The target is alkyl hydroperoxide reductase E from Actinomycetota, possibly a single domain of it.

Target sequence: MTSPEIAVTGPVPVGSVAPDFDLRDQNNRRVSLSALREKSDVLVVFFPLAFTGTCEGELGHIRDNLPRFADDTLTTVAVSVGPPPTHKVWSSAQGYLFPILSDFWPHGDVARSFGVLDEQRGYANRGTFLVGRDGLIRYAAMVGPGEGRTEETWTAALATRG

The binder is a 76-residue minibinder, and its starting sequence is the first baseline: GVLDPDNVDDEFLAVLRELRELFAGFDDDDVTEDEAEEQGEHARRRYREGFIPREEYELEFAFFYYLYLRARARRQ

The two are predicted to dock like this:
């Protein structure tokens, strides 16, 4: 029996306090939003599943332009429901050096808290958030799993950093 | 459940043995038996619905089985 459909009402809006998280990256190290934002703005990039073409295109863009996405005042993390060894195998094969966080327990809970979980499919839509050091969301957007984030998305999100 | 030892075959156990060194770097003592079983079911559903290939399914199912066995050992 499938679960009842739970409507996704959209991403948590600009100006909201960003939900906190404490998730394991692909090296099984704990990464928390609250710790990251003490030193930098944080770009949070939700994606559906590892090993898919659209996700590889988007994370490949971050890989190939890493100085745009990571410096002393900006940290970028990607988030998906896949477990850490999946993200490790994938990131090693693709050369992703930024953290890829595992939102698998409770399943999709961080994606749900940001308003980007597709409850029926059990994975995140492509949510993009810029979180300031003050913990407030400065940019929020979501597109579906079959749509890719565009250069306009990256530019708009990054323009909101402090 | 889907991770019950009575429901896994010898071919799967051979895959698990091969991946055990990889999985030892990803221990998570906070994951319970029930939580690991839930994640195994999510992986199985994604594979049956065509969202992930067999190789990814096998990796994820083996990992959650590994966590299941560790959680079970902690209970005893």
């Amino acid at each position: 029996m499938t679960s009842p459909e739970i409507a996704v009402t959209g991403p948590v809006p600009v100006g909201s306090v960003a939900p906190d998280f404490d998730l394991r990256d692909q090296n099984n190290r704990r990464v928390s939003l609250s710790a990251l934002r003490e030193k930098s703005d944080v770009l949070v990039v939700f994606f559906p599943l590892a090993f898919t073409g659209t996700c590889e295109g988007e994370l490949g863009h971050i890989r190939d332009n890493l100085p745009r996405f990571a410096d002393d005042t900006l940290t970028t993390v990607a988030v998906s429901v896949g477990p850490p060894p999946t993200h490790k195998v994938w990131s090693s094969a693709q050369g992703y050096l930024f953290p890829i966080l595992s939102d698998f327990w409770p399943h999709g809970d961080v994606a749900r808290s940001f308003g980007v979980l597709d409850e029926q499919r059990g994975y995140a839509n492509r949510g993009t958030f810029l979180v300031g050091r003050d913990g407030l969301i400065r940019y929020a957007a979501m597109v579906g799993p079959g749509e890719g984030r565009t250069e306009e998305t990256w530019t708009a999100a990054l323009a909101t950093r402090g | 459940g889907v991770l019950d030892p009575d429901n896994v075959d010898d071919e799967f156990l051979a895959v698990l043995r091969e991946l055990r060194e990889l999985f030892a770097g990803f221990d998570d003592d906070d994951v319970t038996e029930d939580e690991a079983e839930e994640q195994g079911e999510h992986a199985r559903r994604r594979y049956r619905e065509g969202f992930i290939p067999r190789e990814e399914y096998e990796l994820e199912f083996a990992f959650f089985y590994y966590l299941y066995l560790r959680a079970r050992a902690r209970r005893q």

Every structure and every binding outcome here comes from a structure prediction model and its scoring of the interface; nothing was measured.

Could you kindly advise me whether Gln39 to Phe together with Glu60 to Val weakens or strengthens the grip of this binder on the target? It is predicted to weaken it, by a wide margin, so the baseline stays. In the baseline, Gln39 on the second helix packs on the target's Phe104 and His107 and hydrogen-bonds to His107 and to the backbone of Phe104. Glu60 on the third helix packs on the target's Pro83 and Thr86 and hydrogen-bonds to Thr86. With both mutations the model no longer places the interface confidently. A likely reason is that two hydrogen-bonding side chains became purely hydrophobic.

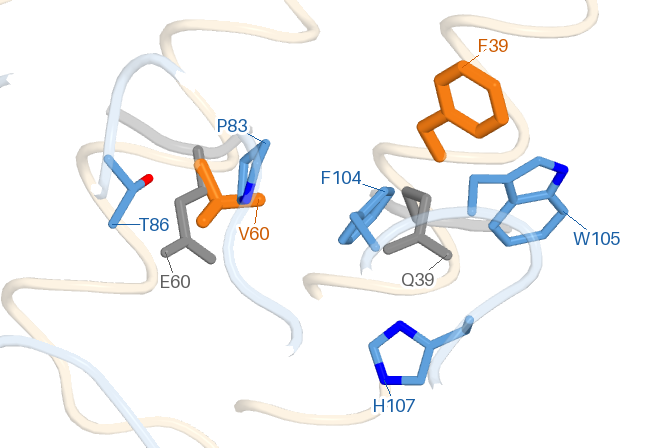
Gln39 to Phe and Glu60 to Val, with the old side chains gray, the new ones orange and the target's Pro83, Thr86, Phe104, Trp105 and His107 blue. Throughout, dashed lines are the polar contacts of just the one model drawn; the text follows the consensus of the predictions, so the two can differ.

Is it true, as my colleague thinks, that the variant with Phe26 to Ile and Glu35 to Tyr binds the target more poorly than the baseline? Yes, your colleague is right as far as the prediction goes, and the drop is large; the baseline is kept. Phe26 on the first helix lies against the target's Gln26, Asn27, Asn28, Pro84, Pro85 and Lys88, while Glu35 on the second helix packs on and hydrogen-bonds to the target's Trp105. The new contacts can't be read with any confidence. Perhaps Ile, smaller and without a ring, covers that broad patch less well, but the pair doesn't show which mutation matters more.

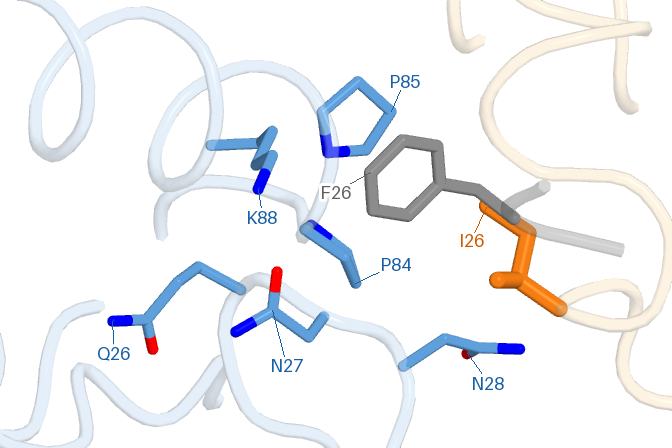
Phe26 to Ile beside the target's Gln26, Asn27, Asn28, Pro84, Pro85 and Lys88.

For the variant with Gly25 to Leu and Arg45 to His, indicate the direction of any change in binding to the target. No directional change is predicted, and the baseline isn't replaced. Gly25, on the first helix, only grazes the target's Asn28; as Leu, it makes a hydrogen bond to Asn28 through its own backbone. Arg45, on the second helix, loses the side-chain hydrogen bond to the backbone of the target's Gln120, and His45 makes only light contact there and with Arg121. The binder's Phe51 also picks up the target's Arg121. Gains and losses may roughly cancel.

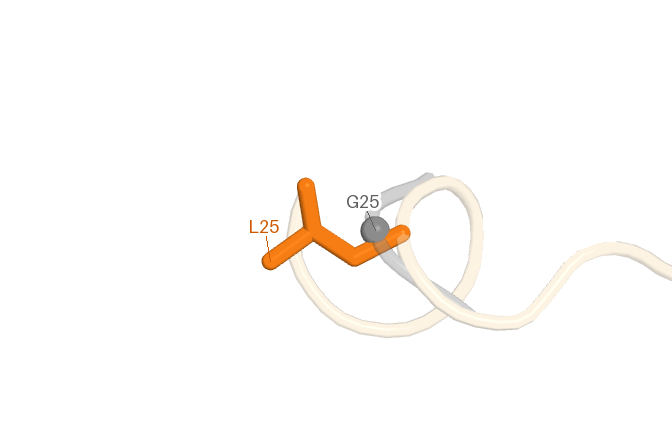
Gly25 to Leu, where no target residue is close enough to be drawn.

Claim: the variant with Arg45 to Glu and Phe64 to Trp is a better binder than the baseline. Agree or disagree? Disagree; it is predicted to bind far worse, and the baseline holds. Arg45 hydrogen-bonds to the backbone of the target's Gln120, and Phe64 on the third helix packs on the target's Pro83 and Phe104. Neither new side chain gets a trustworthy position. Losing the Arg45 hydrogen bond is probably not the whole story, since His45 also lost it in the previous design at no predicted cost. The reversed charge or the bulkier Trp could be to blame.

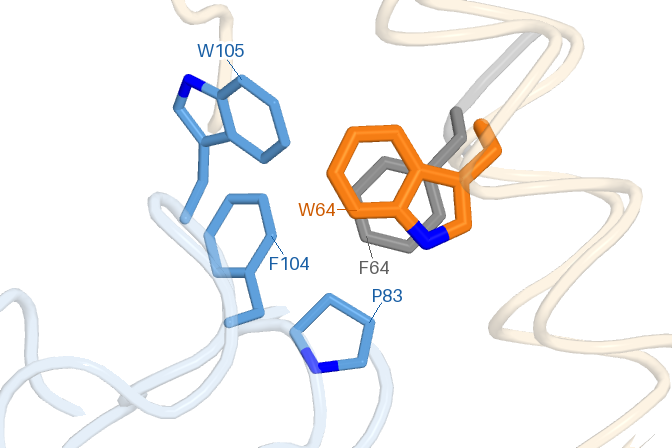
Phe64 to Trp beside the target's Pro83, Phe104 and Trp105.

Can you tell me whether Gln39 to Asn with Leu59 to Val improves or worsens binding to the target? It worsens it, according to the prediction, though less drastically than a collapse of the interface would; the baseline remains. This time the new contacts are readable. Asn39 still packs on the target's Phe104 but loses His107 and both hydrogen bonds. Val59, on the third helix, loses Leu59's steady contact with the target's Val89. Nearby, Glu60 no longer packs on Thr86, although the binder's Phe51 gains Arg121. Both new side chains are shorter, which probably explains the lost reach.

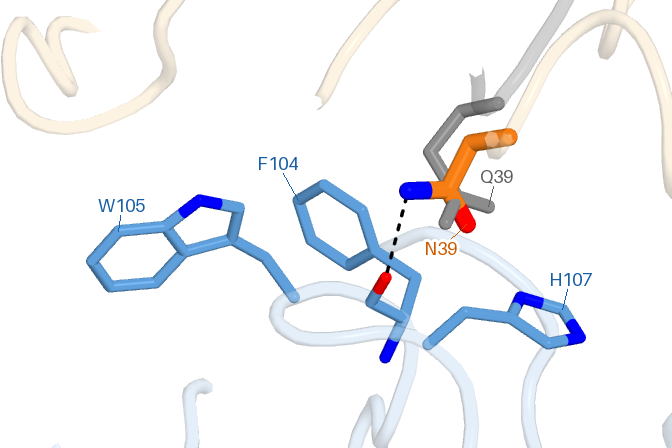
Gln39 to Asn beside the target's Phe104, Trp105 and His107.

If we swap in the variant with Leu22 to Ser and Phe26 to Arg, does the binder hold onto the target any differently? Yes, it is predicted to lose hold badly, so we return to the same baseline. Both positions are on the first helix. Leu22 has no steady target contact to lose, whereas Phe26 covers the target's Gln26, Asn27, Asn28, Pro84, Pro85 and Lys88. Arg puts a positive charge where an aromatic ring was, close to the target's own positive Lys88, and that is a plausible reason for the loss. The variant's pose is too uncertain to confirm it.

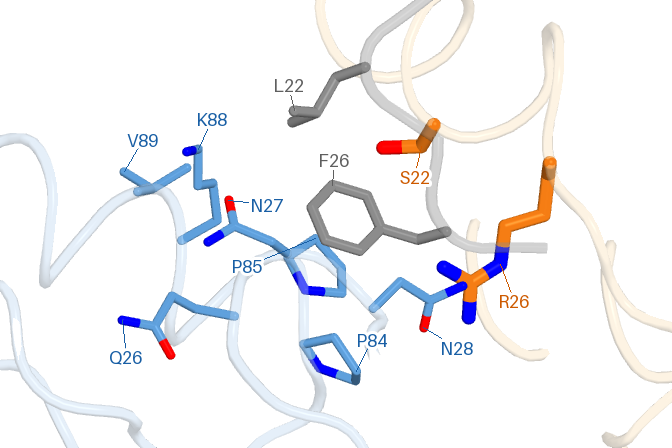
Leu22 to Ser and Phe26 to Arg, laid onto the earlier design's pose, near the target's Gln26, Asn27, Asn28, Pro84, Pro85, Lys88 and Val89.

Could you kindly advise me whether Leu59 to His plus Phe63 to Trp weakens or strengthens the grip of this binder on the target? The prediction is a much weaker grip, and the baseline goes forward unchanged. Both residues sit on the third helix: Leu59 packs on the target's Val89, and Phe63 on Pro83 and Pro85. No reliable contacts replace these. His is more polar than Leu and so probably a poorer partner for Val89, but the larger Trp may matter as much, and this design can't separate them.

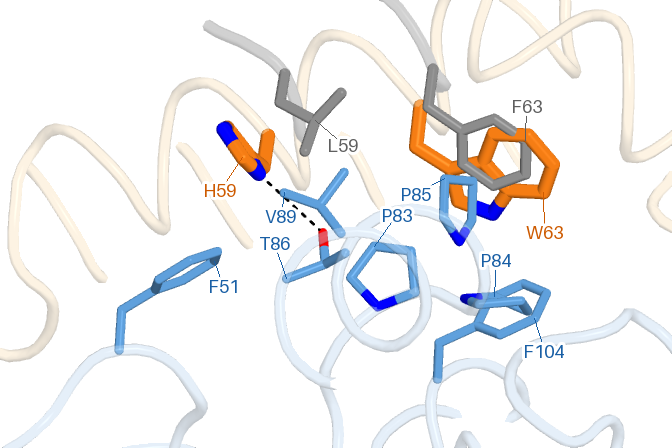
Leu59 to His and Phe63 to Trp, with the target's Phe51, Pro83, Pro84, Pro85, Thr86, Val89 and Phe104.

Is it true, as my colleague thinks, that the variant with Asp27 to Lys and Arg45 to Gln binds the target more poorly than the baseline? Yes, your colleague and the model agree, and the predicted loss is large; the baseline survives. Asp27, in the loop after the first helix, hydrogen-bonds to the target's Asn28 through its backbone, so the bond doesn't depend directly on the side chain. Arg45 uses its side chain to reach the backbone of Gln120. The contacts don't settle the cause, though reversing the charge at position 27 is a reasonable suspect.

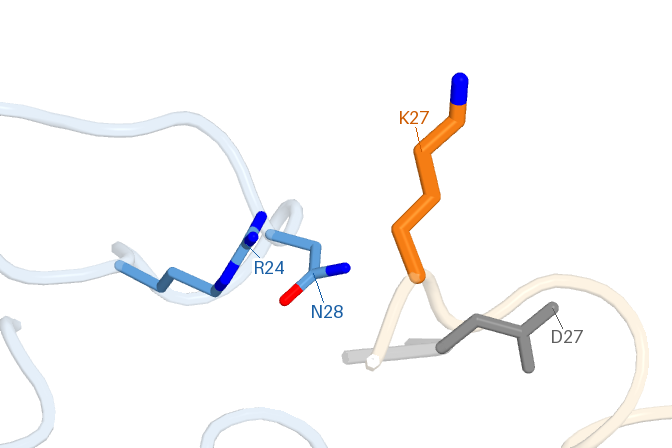
Asp27 to Lys, laid onto the earlier design's pose, near the target's Arg24 and Asn28.

For the variant with Gly25 to Asn and His42 to Tyr, indicate the direction of any change in binding to the target. Downward, and steeply, by the model's estimate; the baseline is retained. Gly25 has only a light touch on the target's Asn28, while His42 on the second helix packs on the target's His107. The variant's interface isn't resolved well enough to compare. Tyr is larger than His and may not fit the same space, but Asn25 arrives with it and can't be cleared.

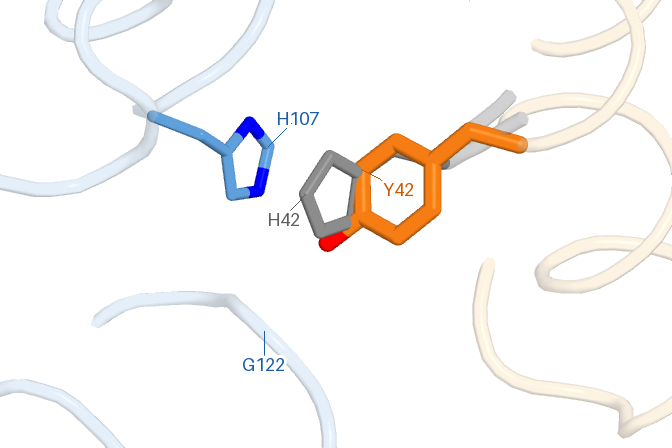
His42 to Tyr near the target's His107 and Gly122.

Claim: the variant with Phe26 to Tyr and Glu35 to Phe is a better binder than the baseline. Agree or disagree? Disagree; binding is predicted to be far worse, and the baseline is untouched. Phe26 again gives up its place against the target's Gln26, Asn27, Asn28, Pro84, Pro85 and Lys88, and Glu35 its hydrogen bond to Trp105. No dependable contacts appear in return. Tyr keeps the ring and adds only a hydroxyl, so the loss of Glu35's charged, hydrogen-bonding group may well contribute. The two effects remain tangled.

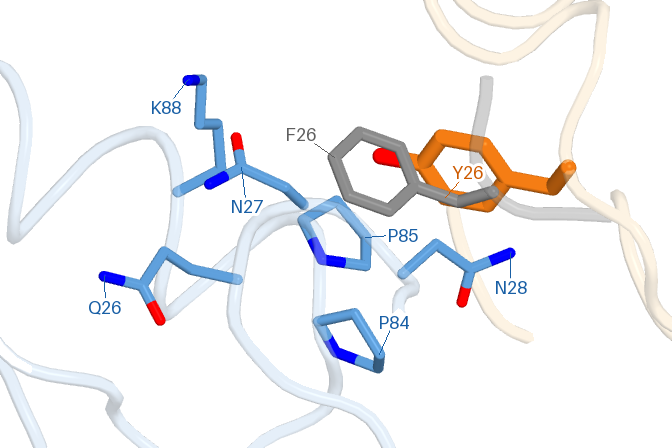
Phe26 to Tyr, laid onto the earlier design's pose, with the target's Gln26, Asn27, Asn28, Pro84, Pro85 and Lys88.

Can you tell me whether Gln39 to Arg with Glu55 to Arg improves or worsens binding to the target? It improves it, the model predicts, and this design becomes the new baseline. Arg39 gives up Gln39's hydrogen bonds and its contact with His107, but packs on the target's Phe104 and Trp105. Arg55, on the third helix, packs on the target's Phe51, where Glu55 had no steady contact. Around them, Leu22 gains Lys88, the binder's Phe51 gains Arg121, and Arg46 moves from Leu49 to His107; Glu35 loses Trp105 and Glu56 loses the target's Phe51. Long, positively charged Arg side chains can pack well on aromatic rings, which may help at both positions.

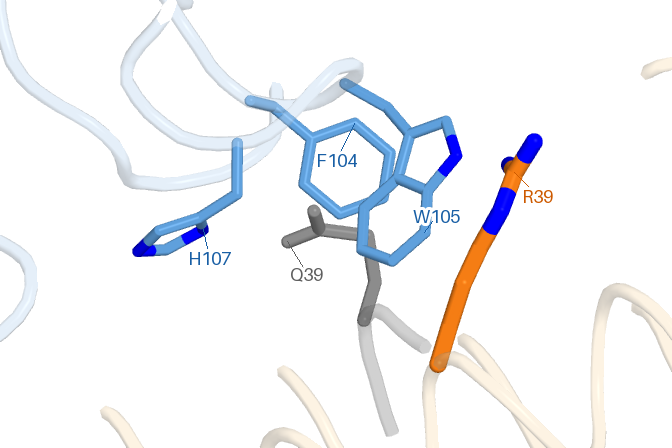
Gln39 to Arg beside the target's Phe104, Trp105 and His107.

If we swap in the variant with Arg39 to Pro and Leu67 to Ala, does the binder hold onto the target any differently? Yes, it is expected to lose hold by a wide margin, so the baseline with Arg39 and Arg55 stays. Arg39 packs on the target's Phe104 and Trp105; Leu67, on the third helix, has no steady target contact. The model finds no convincing placement for the variant. Proline disrupts helices, and position 39 lies within one, so that mutation is the likelier cause.

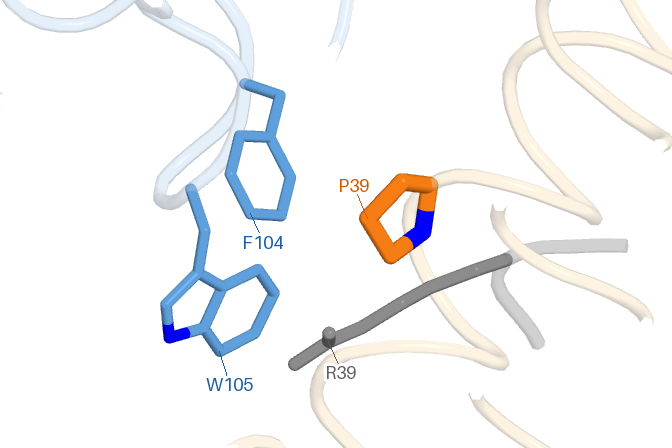
Arg39 to Pro beside the target's Phe104 and Trp105.

Could you kindly advise me whether Phe23 to Leu combined with Leu59 to Ala weakens or strengthens the grip of this binder on the target? Weakens it, and greatly, in the model's view; the baseline is unchanged. Phe23 on the first helix packs on the target's Pro85. Leu59 now packs on the target's Phe51, Thr86 and Val89, a wider set than in the starting design. What replaces these contacts is unclear. Both mutations shrink a hydrophobic side chain, so lost contact area is a fair guess, without a verdict on either alone.

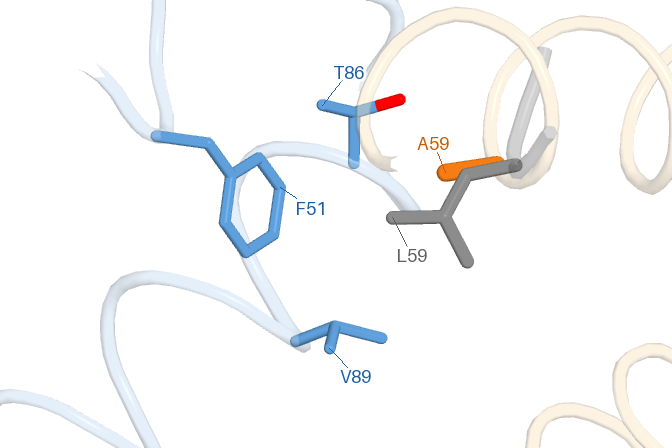
Leu59 to Ala near the target's Phe51, Thr86 and Val89.

Is it true, as my colleague thinks, that the variant with Phe26 to Gln and Phe64 to Tyr binds the target more poorly than the baseline? Yes, much more poorly if the prediction holds, and the baseline stands. Phe26 packs on the target's Gln26, Asn28, Pro84, Pro85 and Lys88, and Phe64 on Pro83 and Phe104. The altered interface can't be traced reliably. Gln is polar and has no ring, so it is probably a poor stand-in for Phe against the prolines, though Tyr64 shares the suspicion for now.

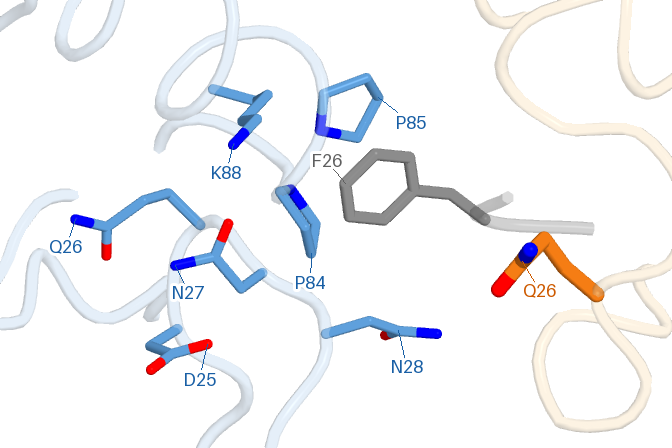
Phe26 to Gln, laid onto the earlier design's pose, near the target's Asp25, Gln26, Asn27, Asn28, Pro84, Pro85 and Lys88.

For the variant with Glu38 to Asp and Arg46 to Glu, indicate the direction of any change in binding to the target. Downward, with a large predicted loss; the baseline carries on. Both residues are on the second helix. Glu38 packs on the target's Trp105, while Arg46 packs on His107 and its side chain hydrogen-bonds to the backbone of Gly122. The model commits to no new arrangement. Glu46 reverses the charge of a side chain in direct use, which probably hurts more than shortening Glu38 by one carbon, but they were changed together.

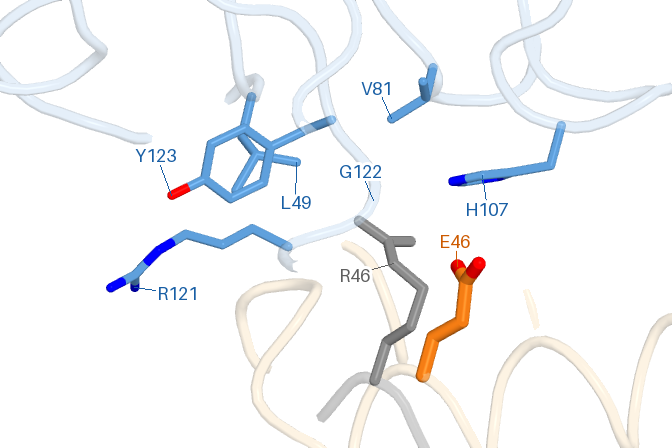
Arg46 to Glu near the target's Leu49, Val81, His107, Arg121, Gly122 and Tyr123.

Claim: the variant with Phe26 to Leu and Phe51 to Lys is a better binder than the baseline. Agree or disagree? Disagree; the model expects much worse binding, and the baseline keeps its place. Phe26 packs on the target's Gln26, Asn28, Pro84, Pro85 and Lys88. The binder's Phe51, in the loop before the third helix, packs on the target's Gln120 and Arg121. Neither replacement is positioned with confidence. Lys51 would bring a positive charge towards the target's positive Arg121, a likely handicap, while Leu26 also gives up a ring.

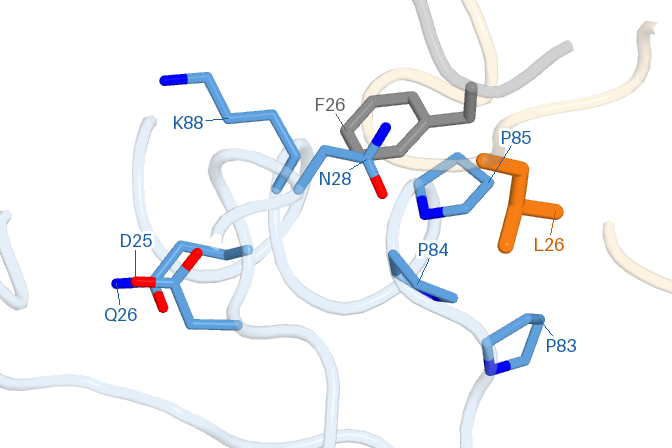
Phe26 to Leu, laid onto the earlier design's pose, near the target's Gln26, Asn28, Pro84, Pro85 and Lys88.

Can you tell me whether Thr32 to Asp with Phe64 to Tyr improves or worsens binding to the target? Improves it, by prediction, and this design is the baseline from here on. Position 32, in the loop before the second helix, has no steady target contact before or after. Tyr64 keeps Phe64's packing on the target's Pro83 and Phe104. Elsewhere, Arg46 gains a hydrogen bond to the backbone of Arg121, and Glu60 packs on Phe104. These gains fit the improvement without showing which mutation earns it. They also suggest that Tyr64 wasn't the main problem when it was paired with Gln26.

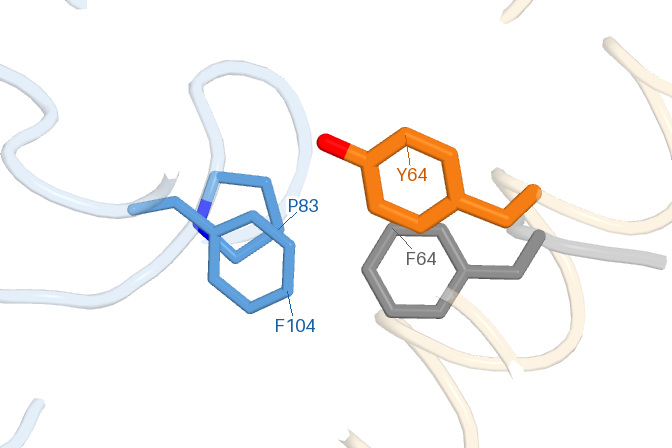
Phe64 to Tyr beside the target's Pro83 and Phe104.

If we swap in the variant with Asp27 to Arg and Leu59 to Ala, does the binder hold onto the target any differently? Yes, it loses most of its predicted hold, and the baseline with Asp32 and Tyr64 is kept. Asp27 touches the target's Asn28 only lightly, but Leu59 packs on Phe51, Thr86 and Val89. The variant's own contacts are uncertain. Cutting Leu down to Ala removes much of a hydrophobic side chain in use, a probable cost; the charge reversal at position 27 may add to it.

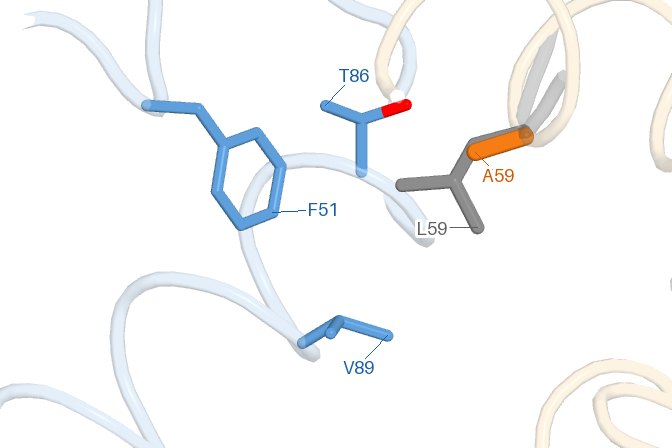
Leu59 to Ala beside the target's Phe51, Thr86 and Val89, with Asp27 to Arg also present in the design.

Could you kindly advise me whether Glu21 to Asp with Glu60 to Asp weakens or strengthens the grip of this binder on the target? Strengthens it, the model predicts, and the design becomes the baseline. Position 21, on the first helix, has no steady target contact with either residue. Asp60 keeps the packing on the target's Pro83, drops Phe104 and hydrogen-bonds to Thr86. That hydrogen bond may account for the gain, though Glu21 to Asp can't be ruled out as a contributor.

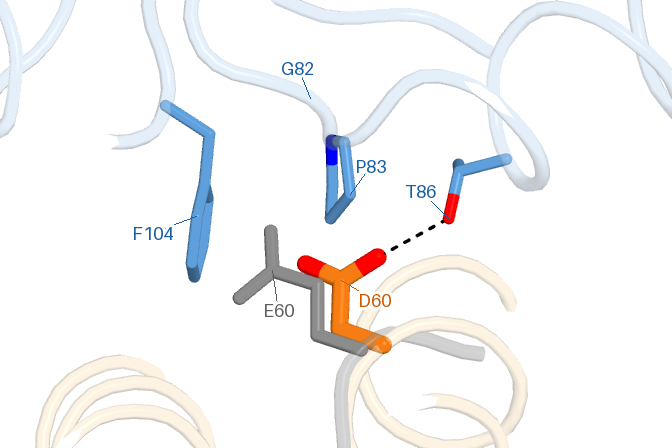
Glu60 to Asp near the target's Gly82, Pro83, Thr86 and Phe104.

That design is the overall best, predicted to bind far better than the start. It carries Glu21 to Asp, Thr32 to Asp, Gln39 to Arg, Glu55 to Arg, Glu60 to Asp and Phe64 to Tyr: GVLDPDNVDDEFLAVLRELRDLFAGFDDDDVDEDEAEERGEHARRRYREGFIPRREYELDFAFYYYLYLRARARRQ

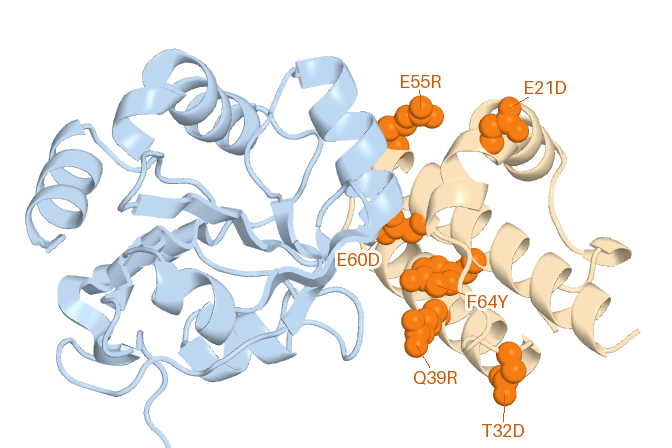
The whole final complex, with the target pale blue, the binder pale orange and the side chains that differ from the start shown as orange spheres.

What, then, do the predictions favor in a binder for this target? On the first helix, an aromatic Phe26 against Gln26, Asn28, Pro84, Pro85 and Lys88: Ile, Leu, Tyr, Gln and Arg all sat in designs that fell far behind, though each had a companion mutation. Phe23 beside Pro85 looks worth keeping too, on thinner evidence.

On the second helix, they favor Arg39 packed on Phe104 and Trp105, and Arg46 reaching His107 and the backbone of Arg121 and Gly122. Avoid proline at 39 and, probably, a negative charge at 46. His42, which contacts Phe104, Trp105 and His107, is best left alone until Tyr is tried there by itself.

On the third helix, Leu59 suits the hydrophobic patch around Phe51 and Val89; Val, His and Ala all appeared in losing pairs. Phe63 fits against Pro85, and Tyr64 is well tolerated against Pro83 and Phe104. Position 60 seems to want a short acid that can hydrogen-bond to Thr86, and Arg55 to suit the target's Phe51.

Be wary of positive charge at position 27 and at the binder's Phe51, which sits by Arg121. Position 45 looks more forgiving, since His there, alongside Leu25, left predicted binding unchanged. Because the mutations came in pairs, testing them singly is the natural next step.